# Side-chain replacements in a minibinder against PhnB

The starting design is an 86-residue helical minibinder modelled against the putative glyoxalase superfamily protein PhnB, from the Terrabacteria group.

Target sequence: MIKVGSMQLWVHDQDEALRFYTEKVGFEVRHDVTLGDMGDFRWLTVGTPGENFELVLMAIPGEPVMDPQTADEVRKLMAKGFAGTLFLSTDDCRASFKELSGRGVEFNEEPHDTPYGVDAGFRDPSGNSVRLTQPNF

Starting design: MSRKRKILERLLEEVERYIEEIGSINPKLRKYLEKMRRRIKKALEDLDDGDGDSEEVEASIGFIRAMSWALRIPNRIISDEIRRRQ

Structure prediction before any mutation:
């Protein structure tokens, strides 16, 4: 059986992303280890309580992995709204909205009815889109 | 042999192949791959010492998997360079 183990999102500032996803969204840290011998690469992952899935909060790499022009193009695409998208589900979208808003999450789409449930959306500090859905299926 | 050891050994083989293929074409990438090789070998040593569940081994596996994926761009570049020289 194939399972989703992890995925990554590009983030501009790993500390800022970590605070956002843990303090505001309610994720927990799974790994936070810096490898000094690899240019201070920081293996930073978070996940939801009770699940094995890990979200990797990854800095846009530099040379020799990614040249400066390519890294700049990635940043520009993210600024235009073409960053990643994370899809989250909740048992109660309106309750989650109140909780996350109270913690400082600014929703650009408040909870609204759709054919597939109640849906809301916000962006993380790096511009990644986060969908929050209470599915009716 | 543990699953982590099998993964690291396969990654080591892949990195060693990349080092051989790149030769002297891209010195910065070669140095980076040599660092990756050393990191993989350290993780294997940590597994031999019974440190297989340590956070550093976990981070090493995550790093190596993430950077092996990212190295696909250098591998394509290397292959294109070889084809252009033919």
């Amino acid at each position: 059986m194939i399972k989703v183990g992890s995925m990554q999102l590009w983030v501009h500032d790993q500390d800022e992303a970590l605070r956002f996803y843990t303090e505001k969204v309610g994720f927990e840290v799974r790994h936070d280890v810096t490898l000094g011998d690899m240019g201070d690469f920081r293996w930073l992952t978070v996940g939801t309580p009770g699940e094995n899935f890990e979200l990797v909060l990854m800095a846009i790499p530099g040379e020799p992995v990614m040249d400066p022009q390519t890294a700049d193009e990635v940043r520009k695409l993210m600024a235009k709204g073409f960053a990643g998208t994370l899809f989250l589900s909740t048992d109660d979208c309106r309750a989650s909205f109140k909780e996350l808003s109270g913690r400082g999450v600014e929703f650009n789409e408040e909870p609204h009815d759709t054919p597939y449930g109640v849906d809301a959306g916000f962006r993380d500090p790096s511009g990644n889109s986060v969908r929050l859905t209470q599915p009716n299926f | 042999m543990s699953r982590k050891r099998k993964i690291l050994e396969r990654l080591l083989e892949e990195v060693e192949r990349y080092i051989e293929e790149i030769g002297s074409i891209n010195p910065k990438l070669r140095k980076y791959l040599e660092k990756m090789r050393r990191r993989i070998k350290k993780a294997l040593e940590d597994l031999d010492d019974g440190d297989g569940d340590s956070e550093e081994v976990e981070a090493s596996i995550g790093f190596i998997r993430a950077m092996s994926w990212a190295l696909r761009i250098p591998n394509r570049i290397i292959s294109d360079e070889i084809r252009r020289r033919q």

Binder helix 2 lies along the target's loops, its Tyr32 against target Met38, Pro64 and Val65, with salt bridges on either side. Helix 3 reaches a largely hydrophobic strand surface that includes target Val33, Leu35, Phe41 and Trp43. All structures and effects on binding are computed, not measured.

Each mutant is built from the incumbent, the best design so far, and compared with it. Target residues are labelled as such; all others are the binder's.

## Phe28 and Leu63

The first mutant has phenylalanine in place of Lys28, which pairs with target Glu63, and leucine in place of Phe63, which contacts target Leu35, Met38 and Phe41. It is predicted to bind about as well as the starting design, which is retained. Leu63 keeps the same partners, while Phe28 gives up the salt bridge and grazes target Pro64. Neither that bridge nor a ring at 63 seems essential, although new contacts from Arg65 and Ala66 may compensate.

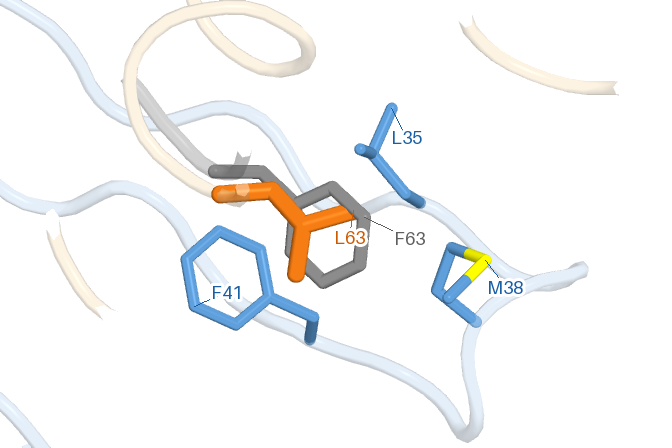
Leucine in place of Phe63 beside target Leu35, Met38 and Phe41, with the old side chain gray, the new orange and target residues blue. Throughout, dashed lines are the polar contacts of just the one model drawn; the text goes by what most predictions agree on, which may be fewer bonds.

## Leu28, Tyr63 and Ser67

Leucine in place of Lys28 and tyrosine in place of Phe63 revisit those sites, joined by serine in place of Met67, which rests on target Phe41 and Val65. Predicted binding is impaired. No reliable pose emerges, but two hydroxyl groups plausibly suit this hydrophobic surface poorly.

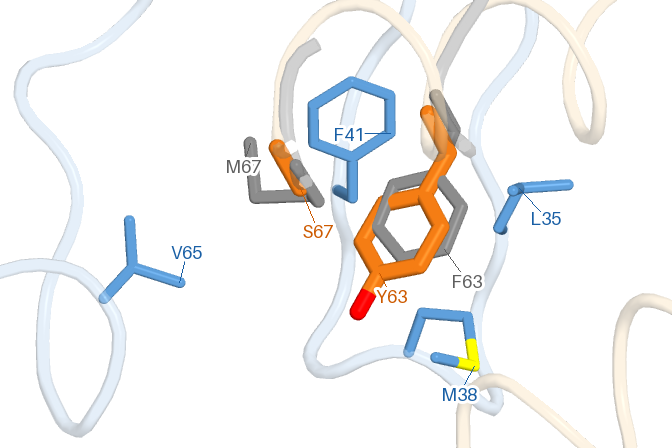
Tyrosine in place of Phe63 and serine in place of Met67, with target Leu35, Met38, Phe41 and Val65.

## Leu32, Ala35 and Lys39

Helix 2 takes leucine in place of Tyr32, alanine in place of Lys35 and lysine in place of Arg39. Tyr32 and Lys35 share target Met38, and Arg39 pairs with target Asp37. With these, the modelled binder may well bind less avidly. Its placement is uncertain; shorter side chains may cover the target's loops less well.

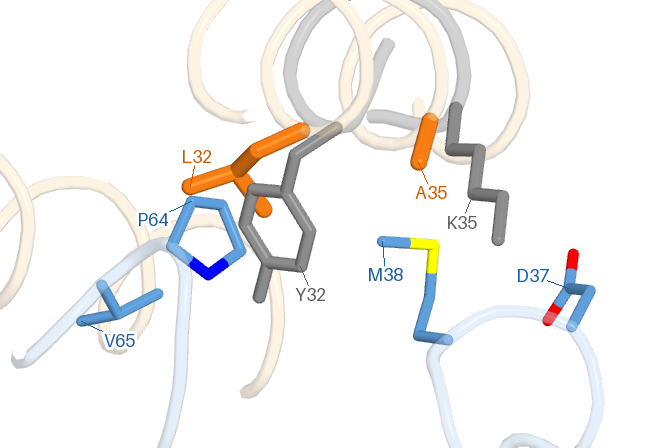
Leucine in place of Tyr32 and alanine in place of Lys35, overlaid on the earlier pose, with target Asp37, Met38, Pro64 and Val65.

## Arg35, Gln74 and Arg81

Arginine in place of Lys35, against target Met38, accompanies glutamine in place of Pro74 and arginine in place of Glu81, both previously without stable contacts. The mutant is predicted to bind more tightly and becomes the incumbent. Arg35 keeps its partner and Gln74 brushes target Pro64, Val65 and Asp67, though Glu55 loses its hydrogen bond to target His31. Removing proline may steady helix 3, and added positive charge may suit the acidic loop.

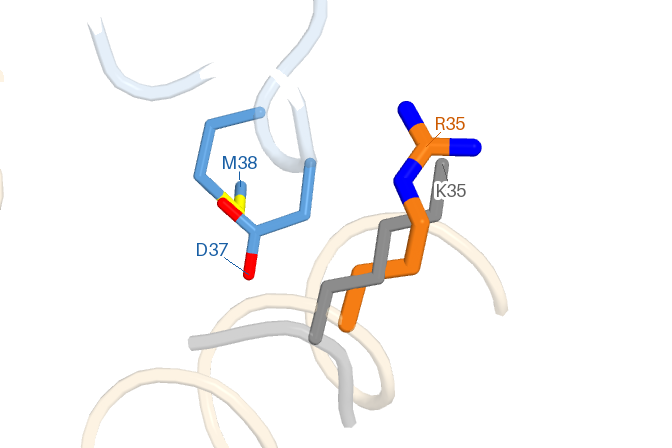
Arginine in place of Lys35, with target Asp37 and Met38.

## Val39, Leu55 and Lys74

Next come valine in place of Arg39, leucine in place of Glu55 and lysine in place of Gln74. The old residues respectively pair with target Asp37, contact target Val33 and skim the loop around target Val65. In binding terms, the model is severely impaired. It finds no dependable pose, so removal of the Arg39 salt bridge is only a candidate cause.

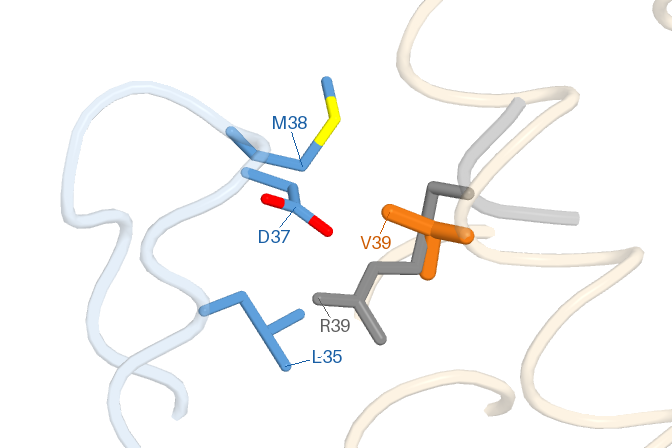
Valine in place of Arg39, with target Leu35, Asp37 and Met38.

## Met63 and Leu70

This mutant has methionine in place of Phe63, against target Leu35, Met38 and Phe41, and leucine in place of Ala70, which scarcely reaches target Val65. With both, it is expected to bind far more avidly, and it is carried forward. Met63 keeps those partners, while Leu70 settles against target Trp10 and Val65. Gln74 now engages target Val65 and Met66, and Arg81 hydrogen-bonds to target Gln69. Leucine probably fills a gap and flexible methionine may ease the fit, but their contributions are not separated.

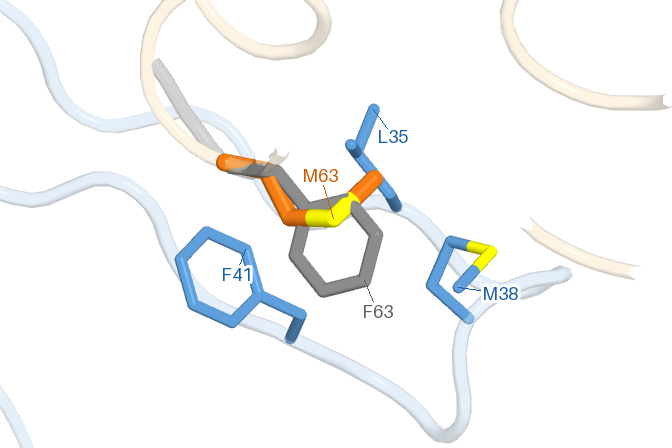
Methionine in place of Phe63, with target Leu35, Met38 and Phe41.

## Ile15, Ala29 and Arg49

The replacements are isoleucine in place of Val15, alanine in place of Leu29 and arginine in place of Asp49. Only Leu29 has a steady partner, target Pro64. By prediction, the mutant should bind more tightly than the incumbent, which it succeeds. Ala29 largely withdraws from that proline and Leu71 takes up the contact, suggesting that the smaller residue makes room. The other two may act through the fold or overall charge.

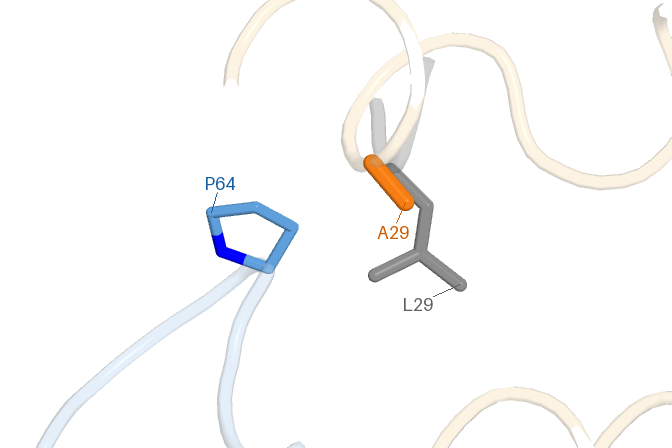
Alanine in place of Leu29, with target Pro64.

## Lys29, Tyr71 and Phe81

Lysine in place of Ala29, near target Pro64, joins tyrosine in place of Leu71, against target Pro64 and Val65, and phenylalanine in place of Arg81, now paired with target Asp67. Computed binding is greatly impaired. Positions 29 and 71 keep their partners, but Phe81 has none, and Gln74 loses packing and a backbone hydrogen bond. The salt bridge may help hold this end of helix 3 down.

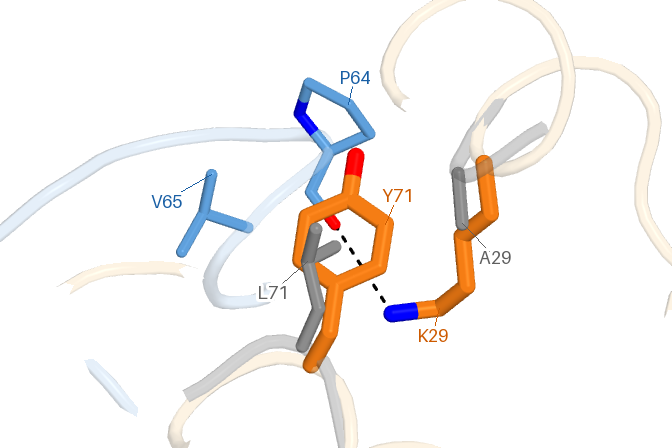
Tyrosine in place of Leu71 and lysine in place of Ala29, with target Pro64 and Val65.

## Tyr36 and Trp67

Here tyrosine stands in place of Met36, which grazes target Met38, and tryptophan in place of Met67, which contacts target Phe41, Met58 and Val65. With these rings, the modelled binder may well bind much less avidly. Tyr36 packs against target Met38 and Trp67 trades target Met58 for target Pro61, but Tyr32 loses target Val65 and Met63 loses target Leu35. The added bulk appears to displace its neighbours.

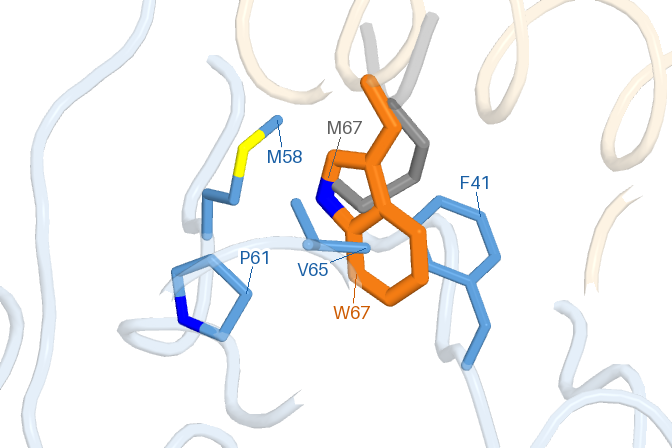
Tryptophan in place of Met67, with target Phe41, Met58, Pro61 and Val65.

## Leu55, Glu70 and Val74

This mutant carries leucine in place of Glu55, glutamate in place of Leu70 and valine in place of Gln74. In the incumbent, Glu55 again hydrogen-bonds to target His31, Leu70 covers target Trp10 and Val65, and Gln74 hydrogen-bonds to the backbone and side chain of target Asp67. The mutant is predicted to bind far less tightly. Leu55 reaches target Val33, but Glu70 leaves target Trp10, Val74 detaches and the Arg81 salt bridge breaks. Charge on a hydrophobic patch and lost hydrogen bonds probably both cost.

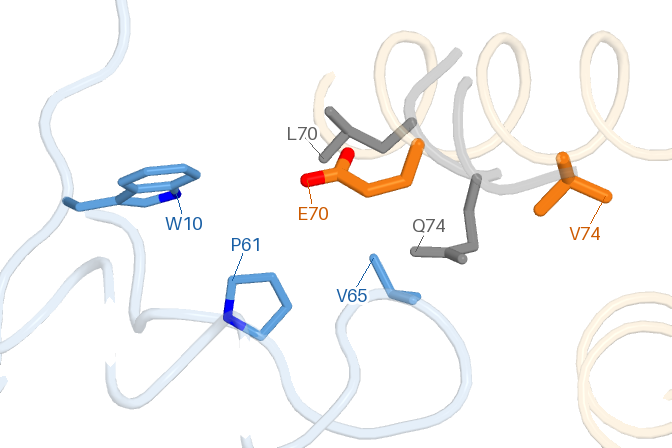
Valine in place of Gln74 and glutamate in place of Leu70, the old binder overlaid on the new pose, with target Trp10, Pro61 and Val65.

## Arg6, Ser66 and Glu69

Arginine in place of Lys6 comes with serine in place of Ala66 and glutamate in place of Trp69. Only Ala66 has a stable partner, target Met58. Predicted binding is improved, and all three are kept. Ser66 retains that partner and the others gain none, so the contacts do not explain the result.

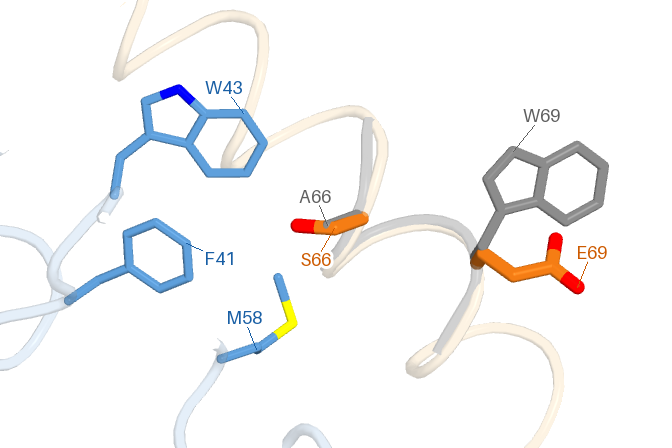
Serine in place of Ala66 and glutamate in place of Trp69, with target Phe41, Trp43 and Met58.

## Val35, Ile62 and Trp66

The mutant has valine in place of Arg35, isoleucine in place of Gly62 and tryptophan in place of Ser66. The old residues touch target Met38, Trp43 (lightly) and Met58, respectively. With these, the binder is expected to bind less avidly. Contacts nevertheless spread: Val35 adds target Asp37, Ile62 presses on target Trp43, and Trp66 adds target Gln8, Phe41 and Val56. Large residues may crowd a helix already close to the strands.

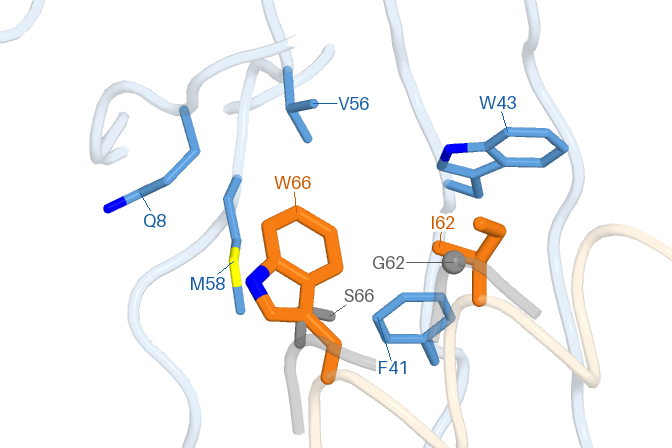
Tryptophan in place of Ser66 and isoleucine in place of Gly62, with target Gln8, Phe41, Trp43, Val56 and Met58.

## Glu39 and Phe63

Glutamate in place of Arg39, the partner of target Asp37, is combined with phenylalanine in place of Met63, which lies on target Leu35, Met38 and Phe41. By prediction, the mutant should bind less tightly than the incumbent. Phe63 keeps those contacts, whereas Glu39 brings negative charge near the aspartate. Repulsion is a likely cause, though the ring may contribute.

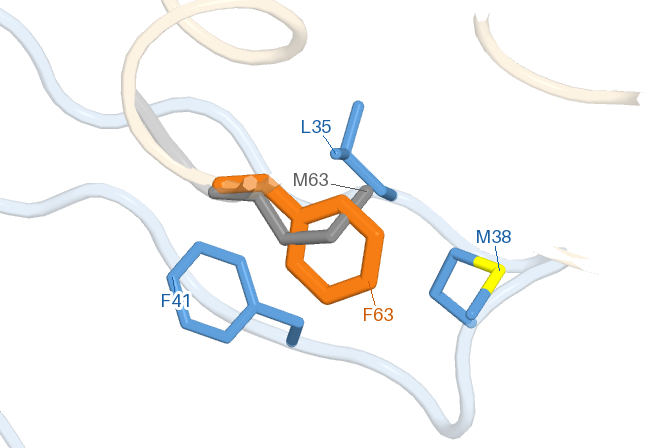
Phenylalanine in place of Met63, with target Leu35, Met38 and Phe41.

## Ala10 and Leu68

Alanine in place of Arg10 and leucine in place of Ser68 alter positions without steady target partners. Computed binding is essentially unchanged, and the incumbent stays. Neither new residue engages the target, which probably explains the tolerance.

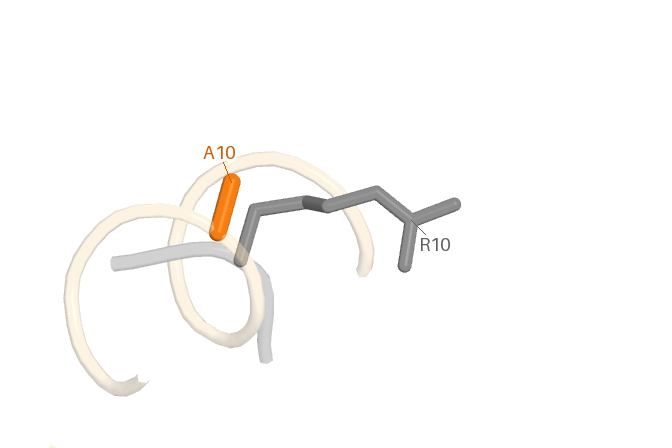
Alanine in place of Arg10, with no target residue near enough to draw.

## Arg42 and Leu77

Arginine in place of Lys42, which lacks stable contacts, accompanies leucine in place of Ile77, which brushes target Asp67 and Thr70. With these, the modelled binder may well bind much as before, and neither is kept. Arg42 stays free and Leu77 only grazes target Thr70, so both sites seem peripheral.

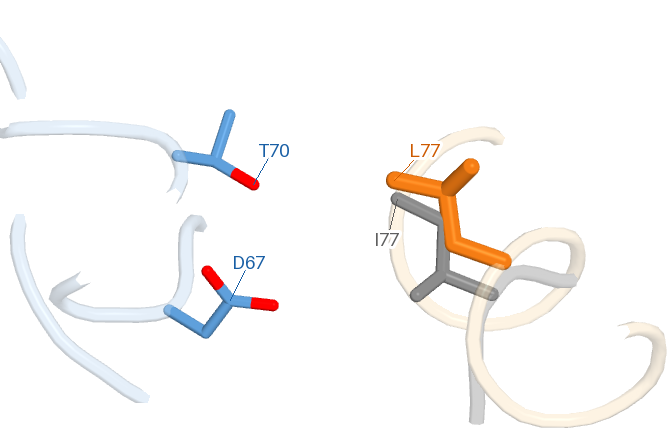
Leucine in place of Ile77, with target Asp67 and Thr70.

## Val60 and Met66

This mutant has valine in place of Ser60, just touching target Leu35, and methionine in place of Ser66, against target Met58. It is predicted to bind about as well as the incumbent, which remains. Val60 packs against target Leu35 and Met66 adds target Gln8 and Trp43, while Arg39 shifts and Leu71 leaves target Pro64. Gains and losses may cancel.

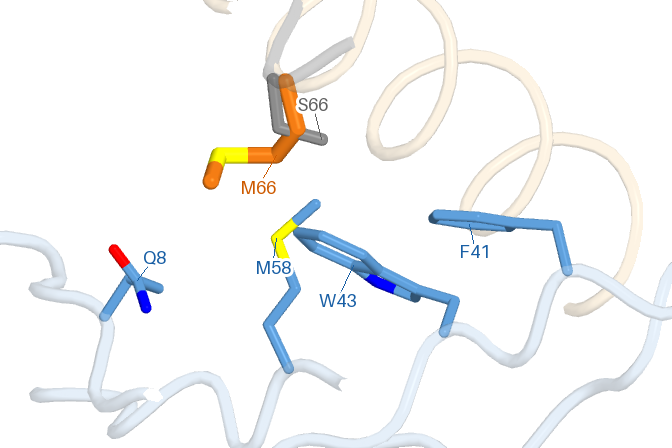
Methionine in place of Ser66, with target Gln8, Phe41, Trp43 and Met58.

## Glu46 and Gln67

Glutamate in place of Asp46, outside the interface, joins glutamine in place of Met67, against target Phe41, Met58 and Val65. In binding terms, the model is about unchanged, and the incumbent stands. Gln67 loses only target Met58, suggesting that a flexible chain of similar length suffices despite its polarity.

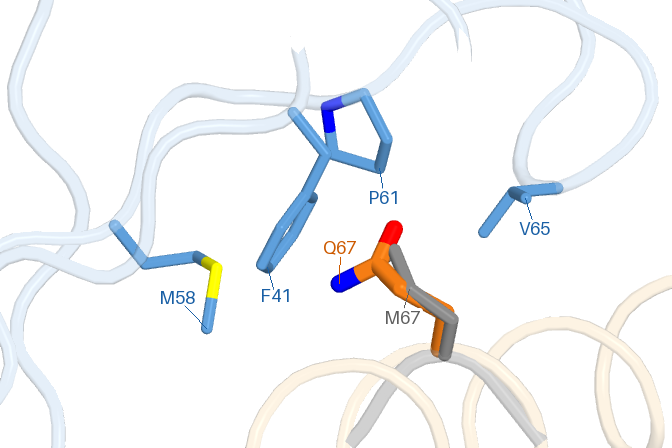
Glutamine in place of Met67, with target Phe41, Met58, Pro61 and Val65.

## Phe63, Ser70 and Arg74

Helix 3 takes phenylalanine in place of Met63, serine in place of Leu70 and arginine in place of Gln74, whose partners include target Phe41, Trp10 and Asp67, respectively. With these, the binder is expected to bind far less avidly. Phe63 keeps its contacts, but Ser70 merely skims target Val65. Arg74 pairs with target Glu63, while Lys28 and Arg81 lose their salt bridges. Lost packing and a rearranged polar network are the likely costs.

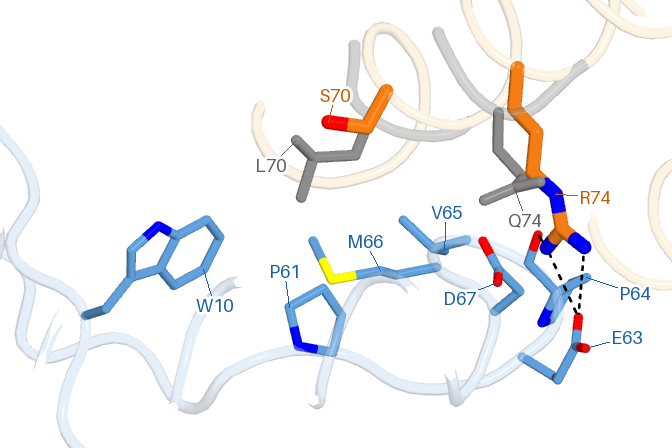
Arginine in place of Gln74 and serine in place of Leu70, with target residues including Trp10, Glu63, Pro64, Val65 and Asp67.

## Gln28, Ile29 and Val59

Glutamine in place of Lys28, paired with target Glu63, joins isoleucine in place of Ala29, near target Pro64, and valine in place of Ala59, against target Val33, Leu35 and Trp43. The mutant is predicted to bind much less tightly than the incumbent. Ile29 and Val59 gain no partners, the salt bridge disappears and Leu71 leaves target Pro64. Branched side chains may wedge the surfaces apart, since losing that bridge was tolerated earlier.

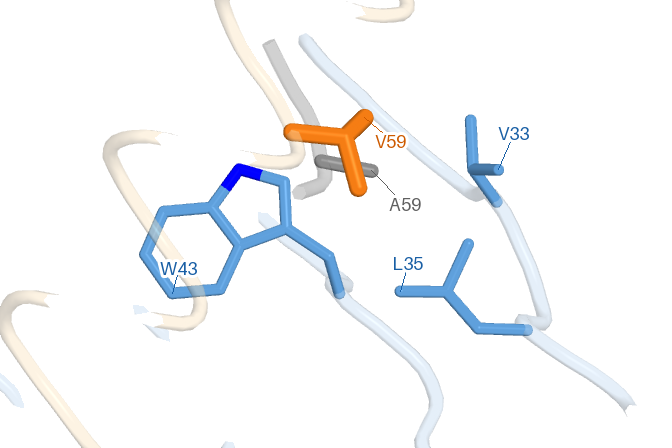
Valine in place of Ala59, with target Val33, Leu35 and Trp43.

## The resulting design and the target's preferences

The best design overall is the mutant that introduces Arg6, Ser66 and Glu69. It also inherits Ile15, Ala29, Arg35, Arg49, Met63, Leu70, Gln74 and Arg81. Its interface is modelled confidently, and its predicted binding is far better than that of the starting design.

Final design: MSRKRRILERLLEEIERYIEEIGSINPKARKYLERMRRRIKKALEDLDRGDGDSEEVEASIGMIRSMSELLRIQNRIISDRIRRRQ

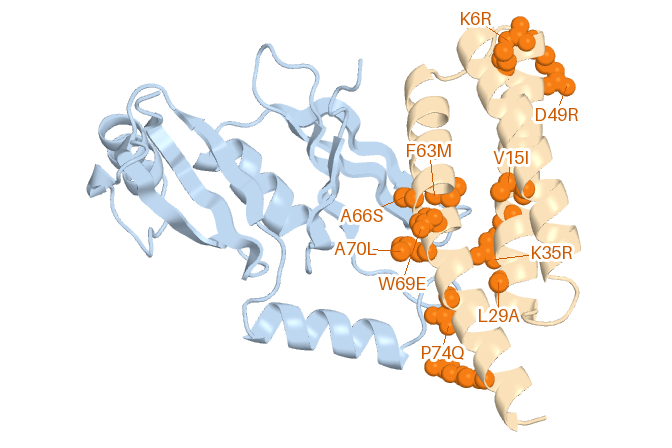
The final complex, target pale blue and binder pale orange, with side chains that differ from the start as orange spheres.

The predictions favor a closely fitted, mostly hydrophobic face on helix 3, although grouped replacements leave individual roles inferred. That face has small Ala59 over target Val33, Leu35 and Trp43, flexible Met63 against target Leu35, Met38 and Phe41, Leu70 on target Trp10 and Val65, and Leu71 on target Pro64. Position 66 accepts alanine, serine or methionine, and 67 accepts methionine or glutamine. On helix 2, the favored designs keep 29 small and lay Tyr32 and Arg35 over target Met38.

Around this core, the predictions favor partners for the acidic loops: Arg39 for target Asp37, both Gln74 and Arg81 for target Asp67, and, less critically, Lys28 for target Glu63. They disfavor combinations that remove those arginines or the glutamine, make 70 polar, or add bulk at 29, 36, 59, 62, 67 or 71, even where new contacts form.